# Fitting a nanobody to a DUF4258 protein

The surface our binder covers is part strand and part loop. The strands offer aromatic side chains among polar and charged ones, while the neighbouring loops are rich in proline and histidine. It belongs to a DUF4258 domain-containing protein from an unclassified Limnothrix, and our sequence may be just one domain of it. The binder is a 122-residue nanobody.

Target: MTLDKHELQGIGRIERRTMPRSEFETLLADHGYYRTGSAPANGGRLKVWYGHATHDPIESIHSGDGRIVITAYHPGPQP

Starting nanobody: QVQLVESGGGSAQPGGSLRLSCAVSGSKSSRPLLGWFRQAPGKQRELVARIISPIGLINYADSVKGRFTISRDNGWNTVYLQSNSLKPEDSAVYYCNVYEIDEEEGTLHYYWGQGTQVTVSS

A model of the two together, with the target as the first chain:
Amino acid sequence: MTLDKHELQGIGRIERRTMPRSEFETLLADHGYYRTGSAPANGGRLKVWYGHATHDPIESIHSGDGRIVITAYHPGPQP
Amino acid sequence: QVQLVESGGGSAQPGGSLRLSCAVSGSKSSRPLLGWFRQAPGKQRELVARIISPIGLINYADSVKGRFTISRDNGWNTVYLQSNSLKPEDSAVYYCNVYEIDEEEGTLHYYWGQGTQVTVSS
Repeated sequence: MTLDKHELQGIGRIERRTMPRSEFETLLADHGYYRTGSAPANGGRLKVWYGHATHDPIESIHSGDGRIVITAYHPGPQP
Repeated sequence: QVQLVESGGGSAQPGGSLRLSCAVSGSKSSRPLLGWFRQAPGKQRELVARIISPIGLINYADSVKGRFTISRDNGWNTVYLQSNSLKPEDSAVYYCNVYEIDEEEGTLHYYWGQGTQVTVSS
């Protein structure tokens, strides 16, 4: 799982394996994304969601302390 | 469980108006994205309008700006689309779309309604 494995709508592919959360959130905000929620994730990690007025939401997986973004992607449609 | 029920569709004359409604039911949840999409025969589904809660940011497709208005009730139980100055090219099935986050379960759900037909004759 790395940041460079997924294309993010409006941003493209981040050509880095990981990124500090603050840098990631600045990048997302510059492209119109807003943080909308978070929850615990598997392996003691943190899951965070970001919404957009026109694009699909982004789901990101962070380190356990939340400070490092490990990967991010658009989650598929759910029933 | 979340259920979306669209209503308010039907036939209109050019220049007419329709008010679409989307009743959202189910358990308590955060609903940060609420919107309307439409799909005409042979075309891809397209965004019409979307609200980002709680900041209240609203986006409209260029084709409906100044004619359509999205709104919601304070409880986020009903989302509306006031569709004025209707044109034949507005004819489509209109779908309500809700993005729901359950922070306790750590889940994201993305729901579509069954759609409501809008037909604008010439």

Nothing here is measured: every structure and every effect on binding is a computational prediction. Numbering runs sequentially along each chain, without an antibody scheme.

At the outset, the nanobody's CDR1 rests on the target's Thr36, Gly51 and Pro57. CDR2 covers the target's Tyr34 and the loop from His52 to His55, while CDR3 reaches its Lys47, Trp49 and C-terminal tail. A script chooses the edits, and each candidate is built from, and compared with, the best design so far, which we call the incumbent.

## 1. H109Y and Y110K

We begin in CDR3 with H109Y and Y110K, and the candidate ranks higher. Tyr109 lies against the target's Gln78 as histidine did, but with a broader ring. Lys110 gives up tyrosine's packing on the target's Pro77 and only grazes Gln78 and Pro79. These contacts offer no clear reason for the gain. Both edits go forward.

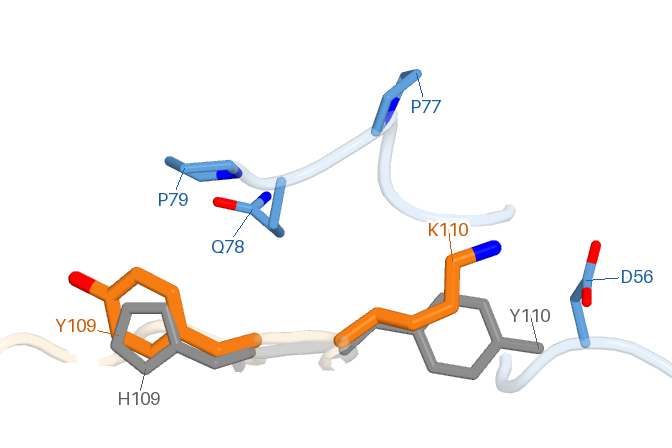
H109Y and Y110K near the target's Asp56, Pro77, Gln78 and Pro79, with old side chains gray, new ones orange and target residues blue. Each close-up shows one of several predicted models, with close polar atoms joined by dashes; the description keeps to bonds found in a majority of the models.

## 2. P54A and I55V

In CDR2, P54A and I55V together rank higher and are kept. Pro54 had no lasting contact, whereas alanine brushes the target's Arg35. Valine, a carbon smaller than isoleucine, still packs on the target's Tyr34. Removing proline may let the loop settle more comfortably, though we cannot separate the two edits.

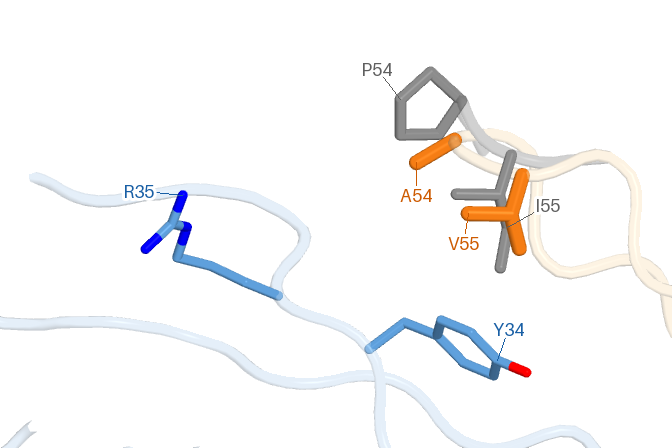
P54A and I55V beside the target's Tyr34 and Arg35.

## 3. G106A

With G106A alone, in CDR3, the design ranks far higher. Alanine makes the same backbone hydrogen bond to the target's Lys47 that glycine made, and the binder's Tyr109 actually loses its packing on the target's Gln78. The contacts therefore don't explain the jump. Alanine allows fewer backbone conformations, so it may steady the loop in a useful shape. This is our new incumbent.

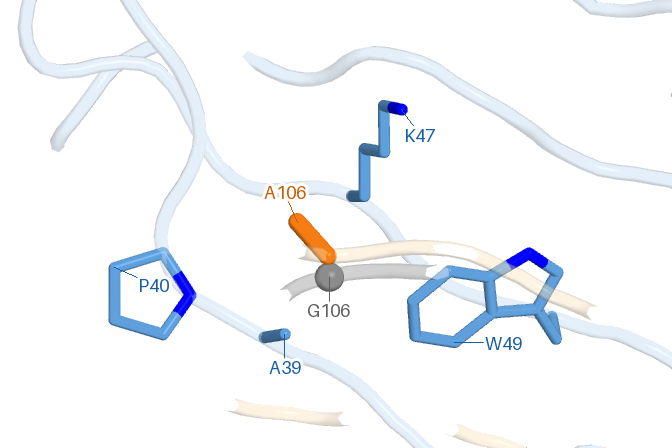
G106A near the target's Ala39, Pro40, Lys47 and Trp49.

## 4. Y99M, E103L and L108R

Changing CDR3 by Y99M, E103L and L108R yields a candidate that ranks far lower, with no reliable placement on the target. In the incumbent, Tyr99 packs on the target's Pro57, Leu108 on its Trp49 and Pro57, and Glu103 skims its Ser38 and Ala39. Losing a ring and putting a charge on that nonpolar patch are plausible causes. We keep the incumbent.

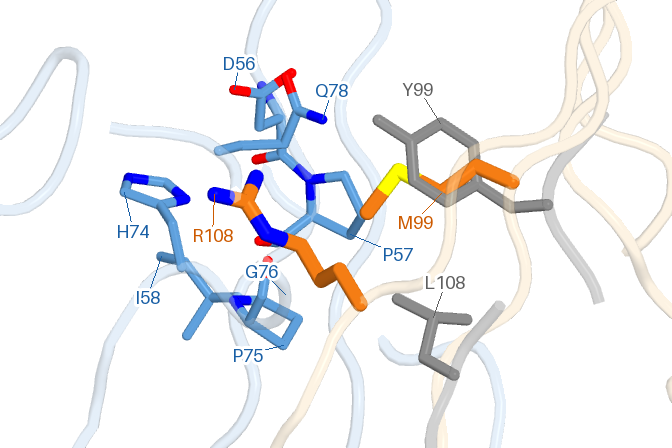
L108R and Y99M, laid onto the earlier design's pose, near the target's Asp56, Pro57 and Pro75.

## 5. S53A, T107R and L108M

Now take S53A in CDR2, with T107R and L108M in CDR3. The candidate ranks higher, and all three edits are carried forward. Position 53 has no steady contact either way. Thr107 grazed the target's Trp49, and arginine also grazes Lys47 and Glu59. Met108 keeps leucine's packing on the target's Trp49 and Pro57, reaches Pro75, and hydrogen-bonds through its backbone to Glu59. A long, flexible, nonpolar chain seems well suited here.

Elsewhere, the binder's Tyr109 packs on the target's Pro77 and Gln78, and its Lys110 forms a salt bridge with the target's Asp56. Meanwhile the binder's Pro32 eases off the target's Thr36, and its Arg50 and Ile52 off the target's Ala53. CDR3 appears to seat more fully, though no single edit can claim the credit.

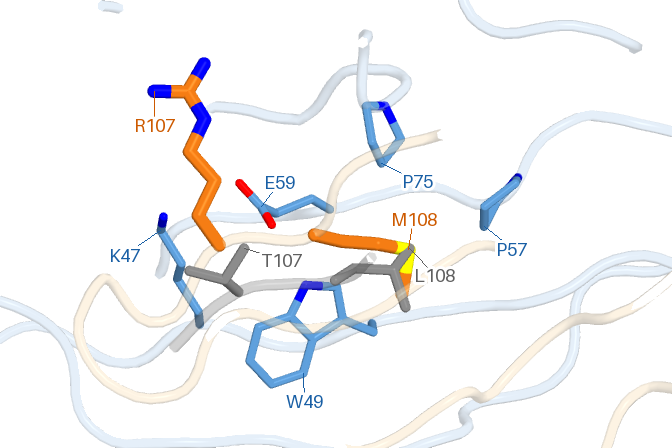
L108M and T107R among the target's Lys47, Trp49, Pro57, Glu59 and Pro75.

## 6. P32T

P32T, in CDR1, ranks lower. Threonine packs on the target's Thr36, which proline only brushed, and the binder's Arg50 and Ile52 return to the target's Ala53. But Met108 loses its links to the target's Glu59 and Pro75, and Tyr109 leaves its Pro77. Proline's rigidity may support the arrangement that seats CDR3, so it stays.

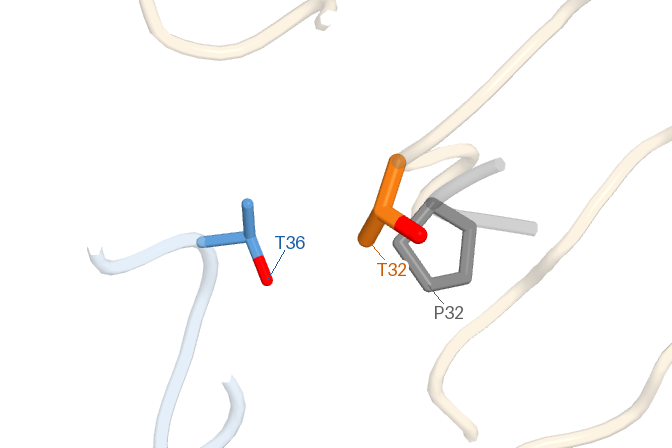
P32T next to the target's Thr36.

## 7. R31P

Next door, R31P leaves the candidate ranking far lower. Neither residue holds a contact with the target. Even so, the binder's Ala54 comes off the target's Thr36, Met108 loses its bond to Glu59, and Tyr109 slips from Pro77. The effect is presumably indirect, with a second consecutive proline perhaps distorting CDR1. The incumbent stands.

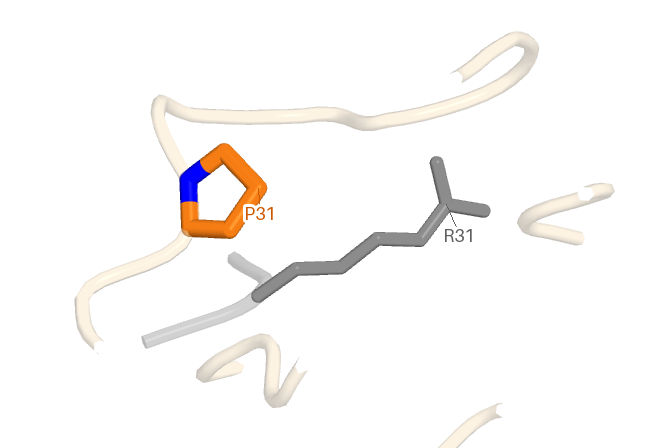
R31P, with no target residue close enough to be drawn.

## 8. V55I and Y99P

Pair V55I in CDR2 with Y99P in CDR3, and the design ranks far lower. Isoleucine packs on the target's Tyr34, just as valine does. Tyr99, however, hydrogen-bonds to the target's Asp56 and packs on Asp56 and Pro57, and proline keeps none of this. Since earlier incumbents carried Ile55, the missing tyrosine is the likelier cause. Neither edit is kept.

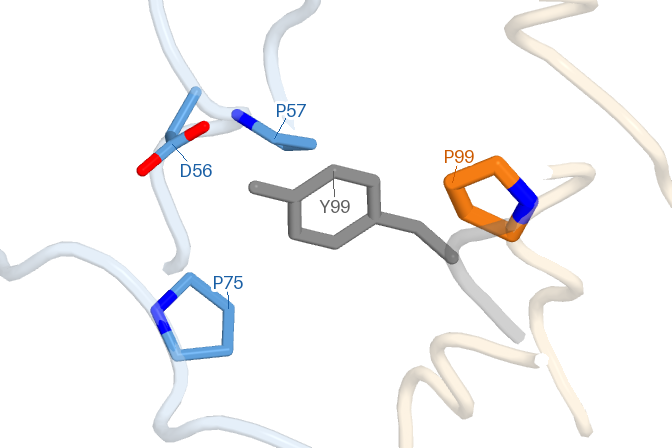
Y99P near the target's Asp56, Pro57 and Pro75.

## 9. R50I, Y109R and K110E

R50I in CDR2, with Y109R and K110E in CDR3, ranks far lower and is set aside. The nanobody adopts a different pose. Arg50 hydrogen-bonded to the backbone of the target's His52 and His55, which isoleucine's side chain cannot do, and Ile50 lands on its Tyr34. Arg109 trades packing along the target's tail for a hydrogen bond to the backbone of Pro79. Glu110 rests on the target's Pro57, without lysine's salt bridge to Asp56 or backbone bond to Gly76. Several likely anchors go at once.

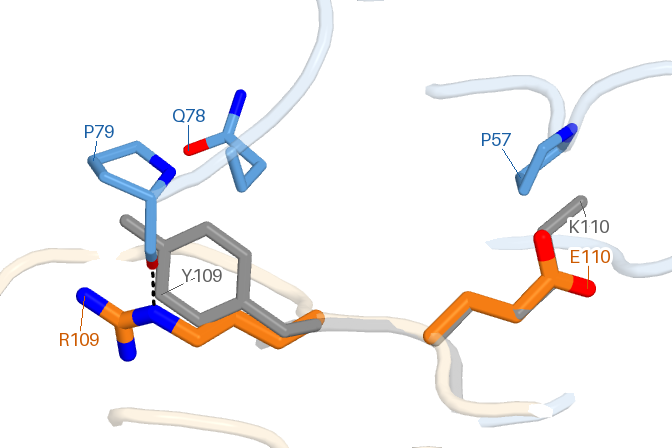
Y109R and K110E near the target's Pro57, Gln78 and Pro79, with the old binder laid onto the new pose.

## 10. D102N

The single CDR3 edit D102N ranks lower. Aspartate only just reaches the target's Gln78, and asparagine has no steady contact, which explains little. The two are nearly the same shape, so the negative charge may help organize the loop. Asp102 remains.

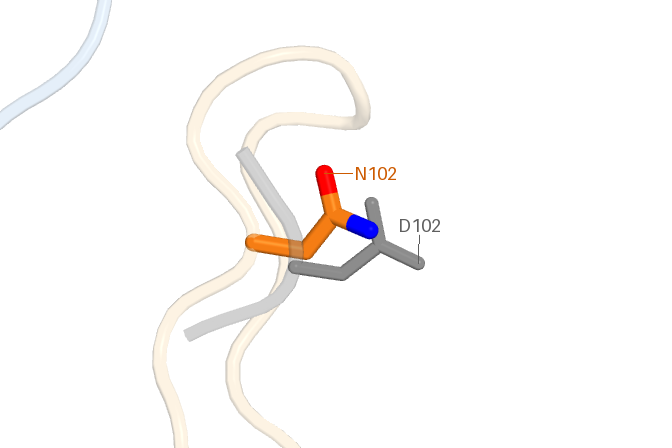
D102N, with the old binder laid onto the new pose and no target residue close enough to be drawn.

## 11. E105R, M108L and K110E

Here CDR3 receives E105R, M108L and K110E, and the result ranks lower. Glu105's faint contact with the target's Lys47 disappears with arginine. Leu108 still covers the target's Trp49 and Pro57 but lacks methionine's links to Pro75 and Glu59. Glu110 merely brushes the target's Gln78, having lost the bonds to Asp56 and Gly76. Both charge reversals replace an opposite-charge pairing with a like one, which probably hurts. The incumbent holds.

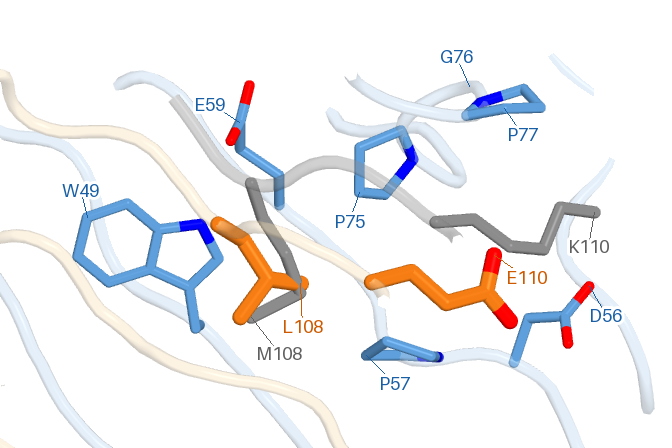
M108L and K110E near the target's Trp49, Asp56, Pro57, Glu59 and Pro75.

## 12. D102R and Y109A

The CDR3 edits D102R and Y109A produce a candidate ranking far lower. Arg102 grazes the target's Gln78 much as aspartate did. Alanine is too short to replace Tyr109 along the target's Pro77, Gln78 and Pro79, and the neighbouring Lys110 loses its hold on the target's Asp56 and Gly76. The ring may brace this whole stretch, although losing Asp102 could also contribute. Both edits are dropped.

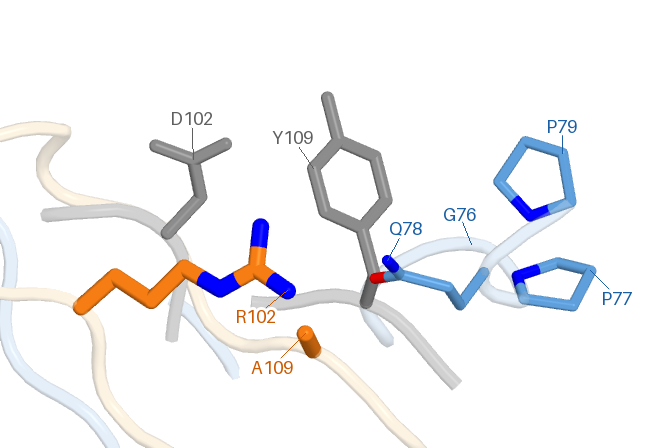
Y109A and D102R beside the target's Gly76, Pro77, Gln78 and Pro79.

## 13. P32T and I101L

When P32T in CDR1 is joined by I101L in CDR3, the design ranks far lower. Thr32 again packs on the target's Thr36, with the same losses at Glu59, Pro75 and Pro77. Leu101 keeps isoleucine's contact with the target's Trp49 and adds Gly37. The fall exceeds that for P32T alone, suggesting that isoleucine's branching near the backbone suits this position. We keep neither edit.

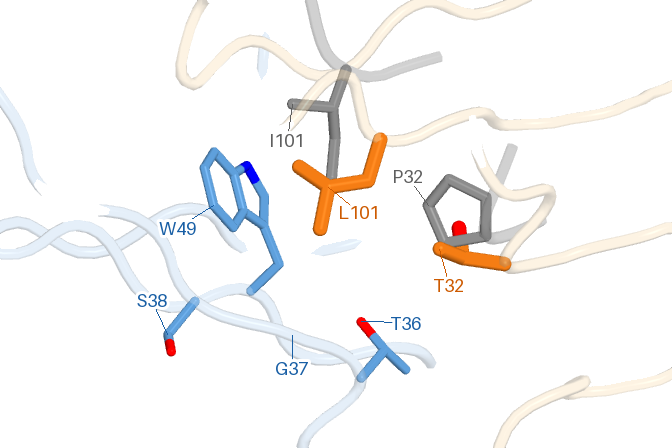
I101L and P32T near the target's Thr36, Gly37, Ser38 and Trp49.

## 14. L33Q, R50N and V55Y

L33Q in CDR1, with R50N and V55Y in CDR2, ranks far lower, and no convincing pose emerges. Glutamine makes polar the leucine position that packed on the target's Gly51 and Pro57. Asparagine is probably too short for arginine's bonds to the backbone of the target's His52 and His55. Tyrosine adds bulk where valine met the target's Tyr34. Any of these could be responsible, and the incumbent remains.

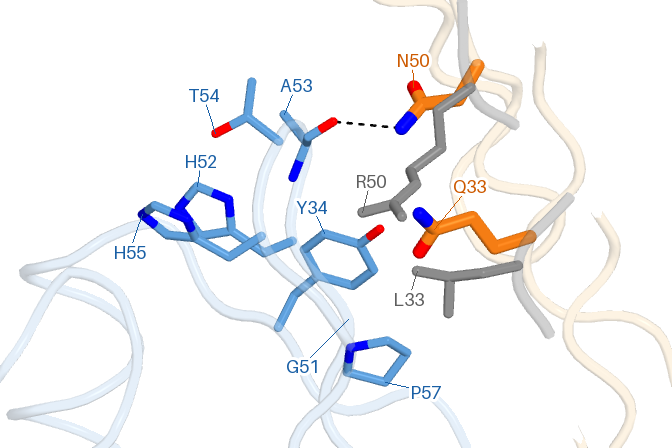
R50N and L33Q near the target's Tyr34, Gly51, His52, His55 and Pro57.

## 15. Y111H

On its own, Y111H in CDR3 ranks far lower. Tyrosine both packs on and hydrogen-bonds to the target's Gln78, whereas the shorter histidine holds no contact. The binder's Met108 and Tyr109 also lose their respective links to the target's Glu59 and Pro77. Tyrosine's reach appears to matter, and we retain it.

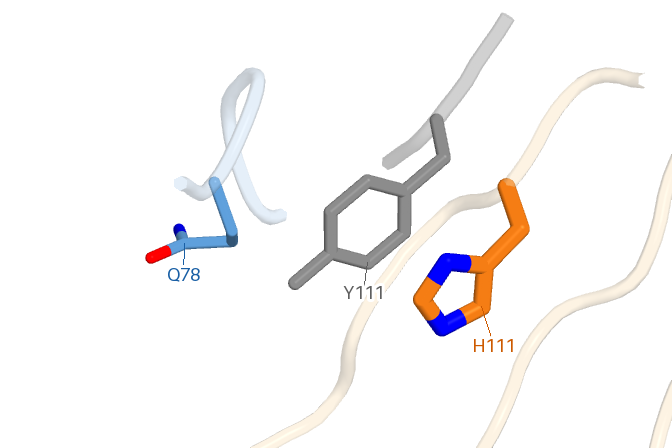
Y111H beside the target's Gln78.

## 16. P32V, R107E and K110S

Combining P32V in CDR1 with R107E and K110S in CDR3 gives a design that ranks lower. Valine packs on the target's Thr36, as threonine did. Where arginine made only light contact, Glu107 gains a salt bridge to the target's Lys47 but sits close to its similarly charged Glu59. Ser110 grazes the target's Pro77, without lysine's bonds to Asp56 and Gly76. The new salt bridge seems not to repay these costs, so nothing is carried forward.

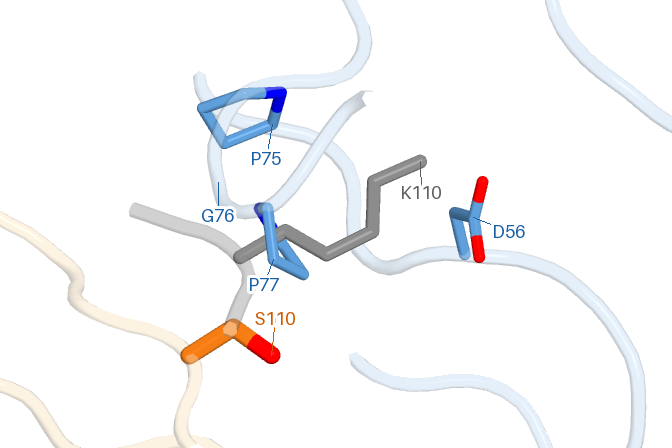
K110S near the target's Asp56, Pro75, Gly76 and Pro77.

## 17. S30I, R31P and L33D

In CDR1, S30I, R31P and L33D together rank far lower and are discarded. Positions 30 and 31 make no steady contact before or after. Asp33 hardly reaches the target's Pro57, where leucine packed on both it and Gly51, although the binder's Arg50 gains a salt bridge to the target's Asp56. A charge probably suits leucine's nonpolar site poorly, but R31P alone already causes a large fall.

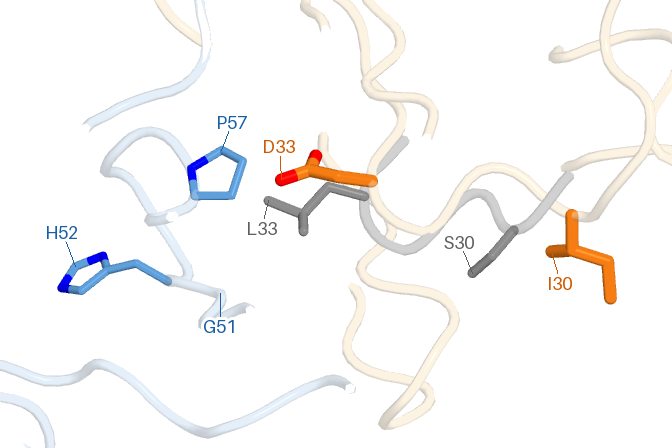
L33D and S30I near the target's Gly51, His52 and Pro57.

## 18. S30I and D102N

With S30I in CDR1 and D102N in CDR3, the candidate ranks far lower, and the incumbent is unchanged. Unlike serine, Ile30 brushes the target's Thr36, while Asn102 loses aspartate's slight contact with its Gln78. CDR3 again gives up links to the target's Glu59, Pro75 and Pro77. The drop is larger than for D102N alone, so isoleucine probably adds a cost of its own.

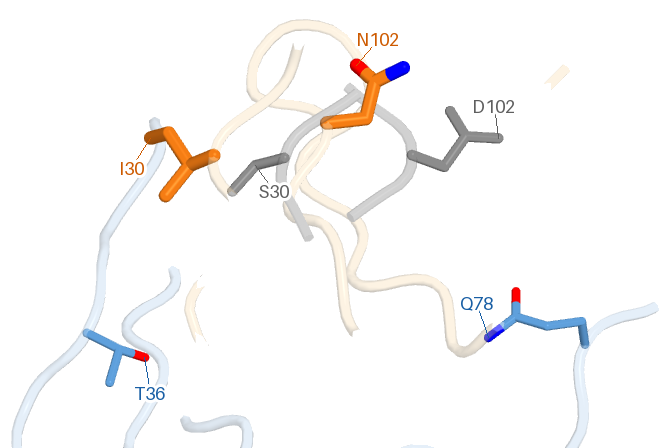
S30I and D102N with the target's Thr36 and Gln78.

## What this target wants

The best design overall is candidate 5, carrying S53A, P54A, I55V, G106A, T107R, L108M, H109Y and Y110K. It ranks far higher than the start, with a confidently predicted interface.

Final nanobody: QVQLVESGGGSAQPGGSLRLSCAVSGSKSSRPLLGWFRQAPGKQRELVARIIAAVGLINYADSVKGRFTISRDNGWNTVYLQSNSLKPEDSAVYYCNVYEIDEEEARMYKYWGQGTQVTVSS

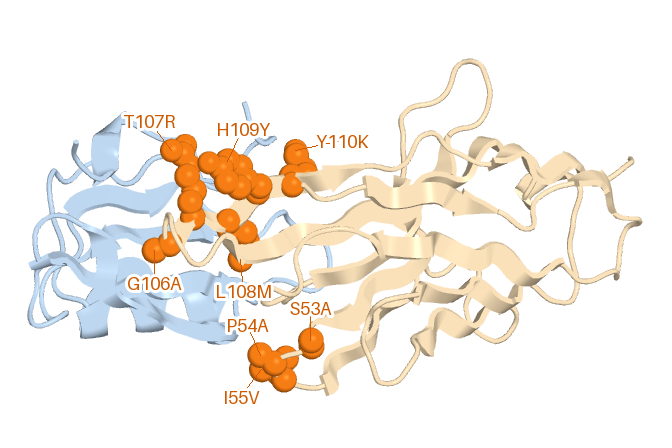
The whole final complex, with the target pale blue, the binder pale orange and side chains that differ from the start as orange spheres.

The predictions favor nonpolar cover for the target's Trp49 and Pro57, supplied by the binder's Leu33, Ile101 and Met108, with methionine also reaching Pro75. Aliphatic side chains at binder positions 52, 55 and 57 cover the target's Tyr34. Tyrosines are preferred at 99, against the target's Asp56 and Pro57, and at 109 and 111, along its tail. For polar anchors, the models favor Arg50 bonding to the target's loop backbone and Lys110 pairing with its Asp56. Alanine beats glycine at binder position 106, possibly by steadying the backbone that meets the target's Lys47.

The same predictions argue against shrinking those tyrosines, putting charge on the nonpolar patch, or placing an acid at binder position 110. They also favor leaving the binder's Arg31, Pro32 and Asp102 alone, although these make little or no contact. Extra packing on the target's Thr36 and Ala53 repeatedly accompanies a lower rank when CDR3 loosens, so judge each new contact by what happens across the rest of the interface.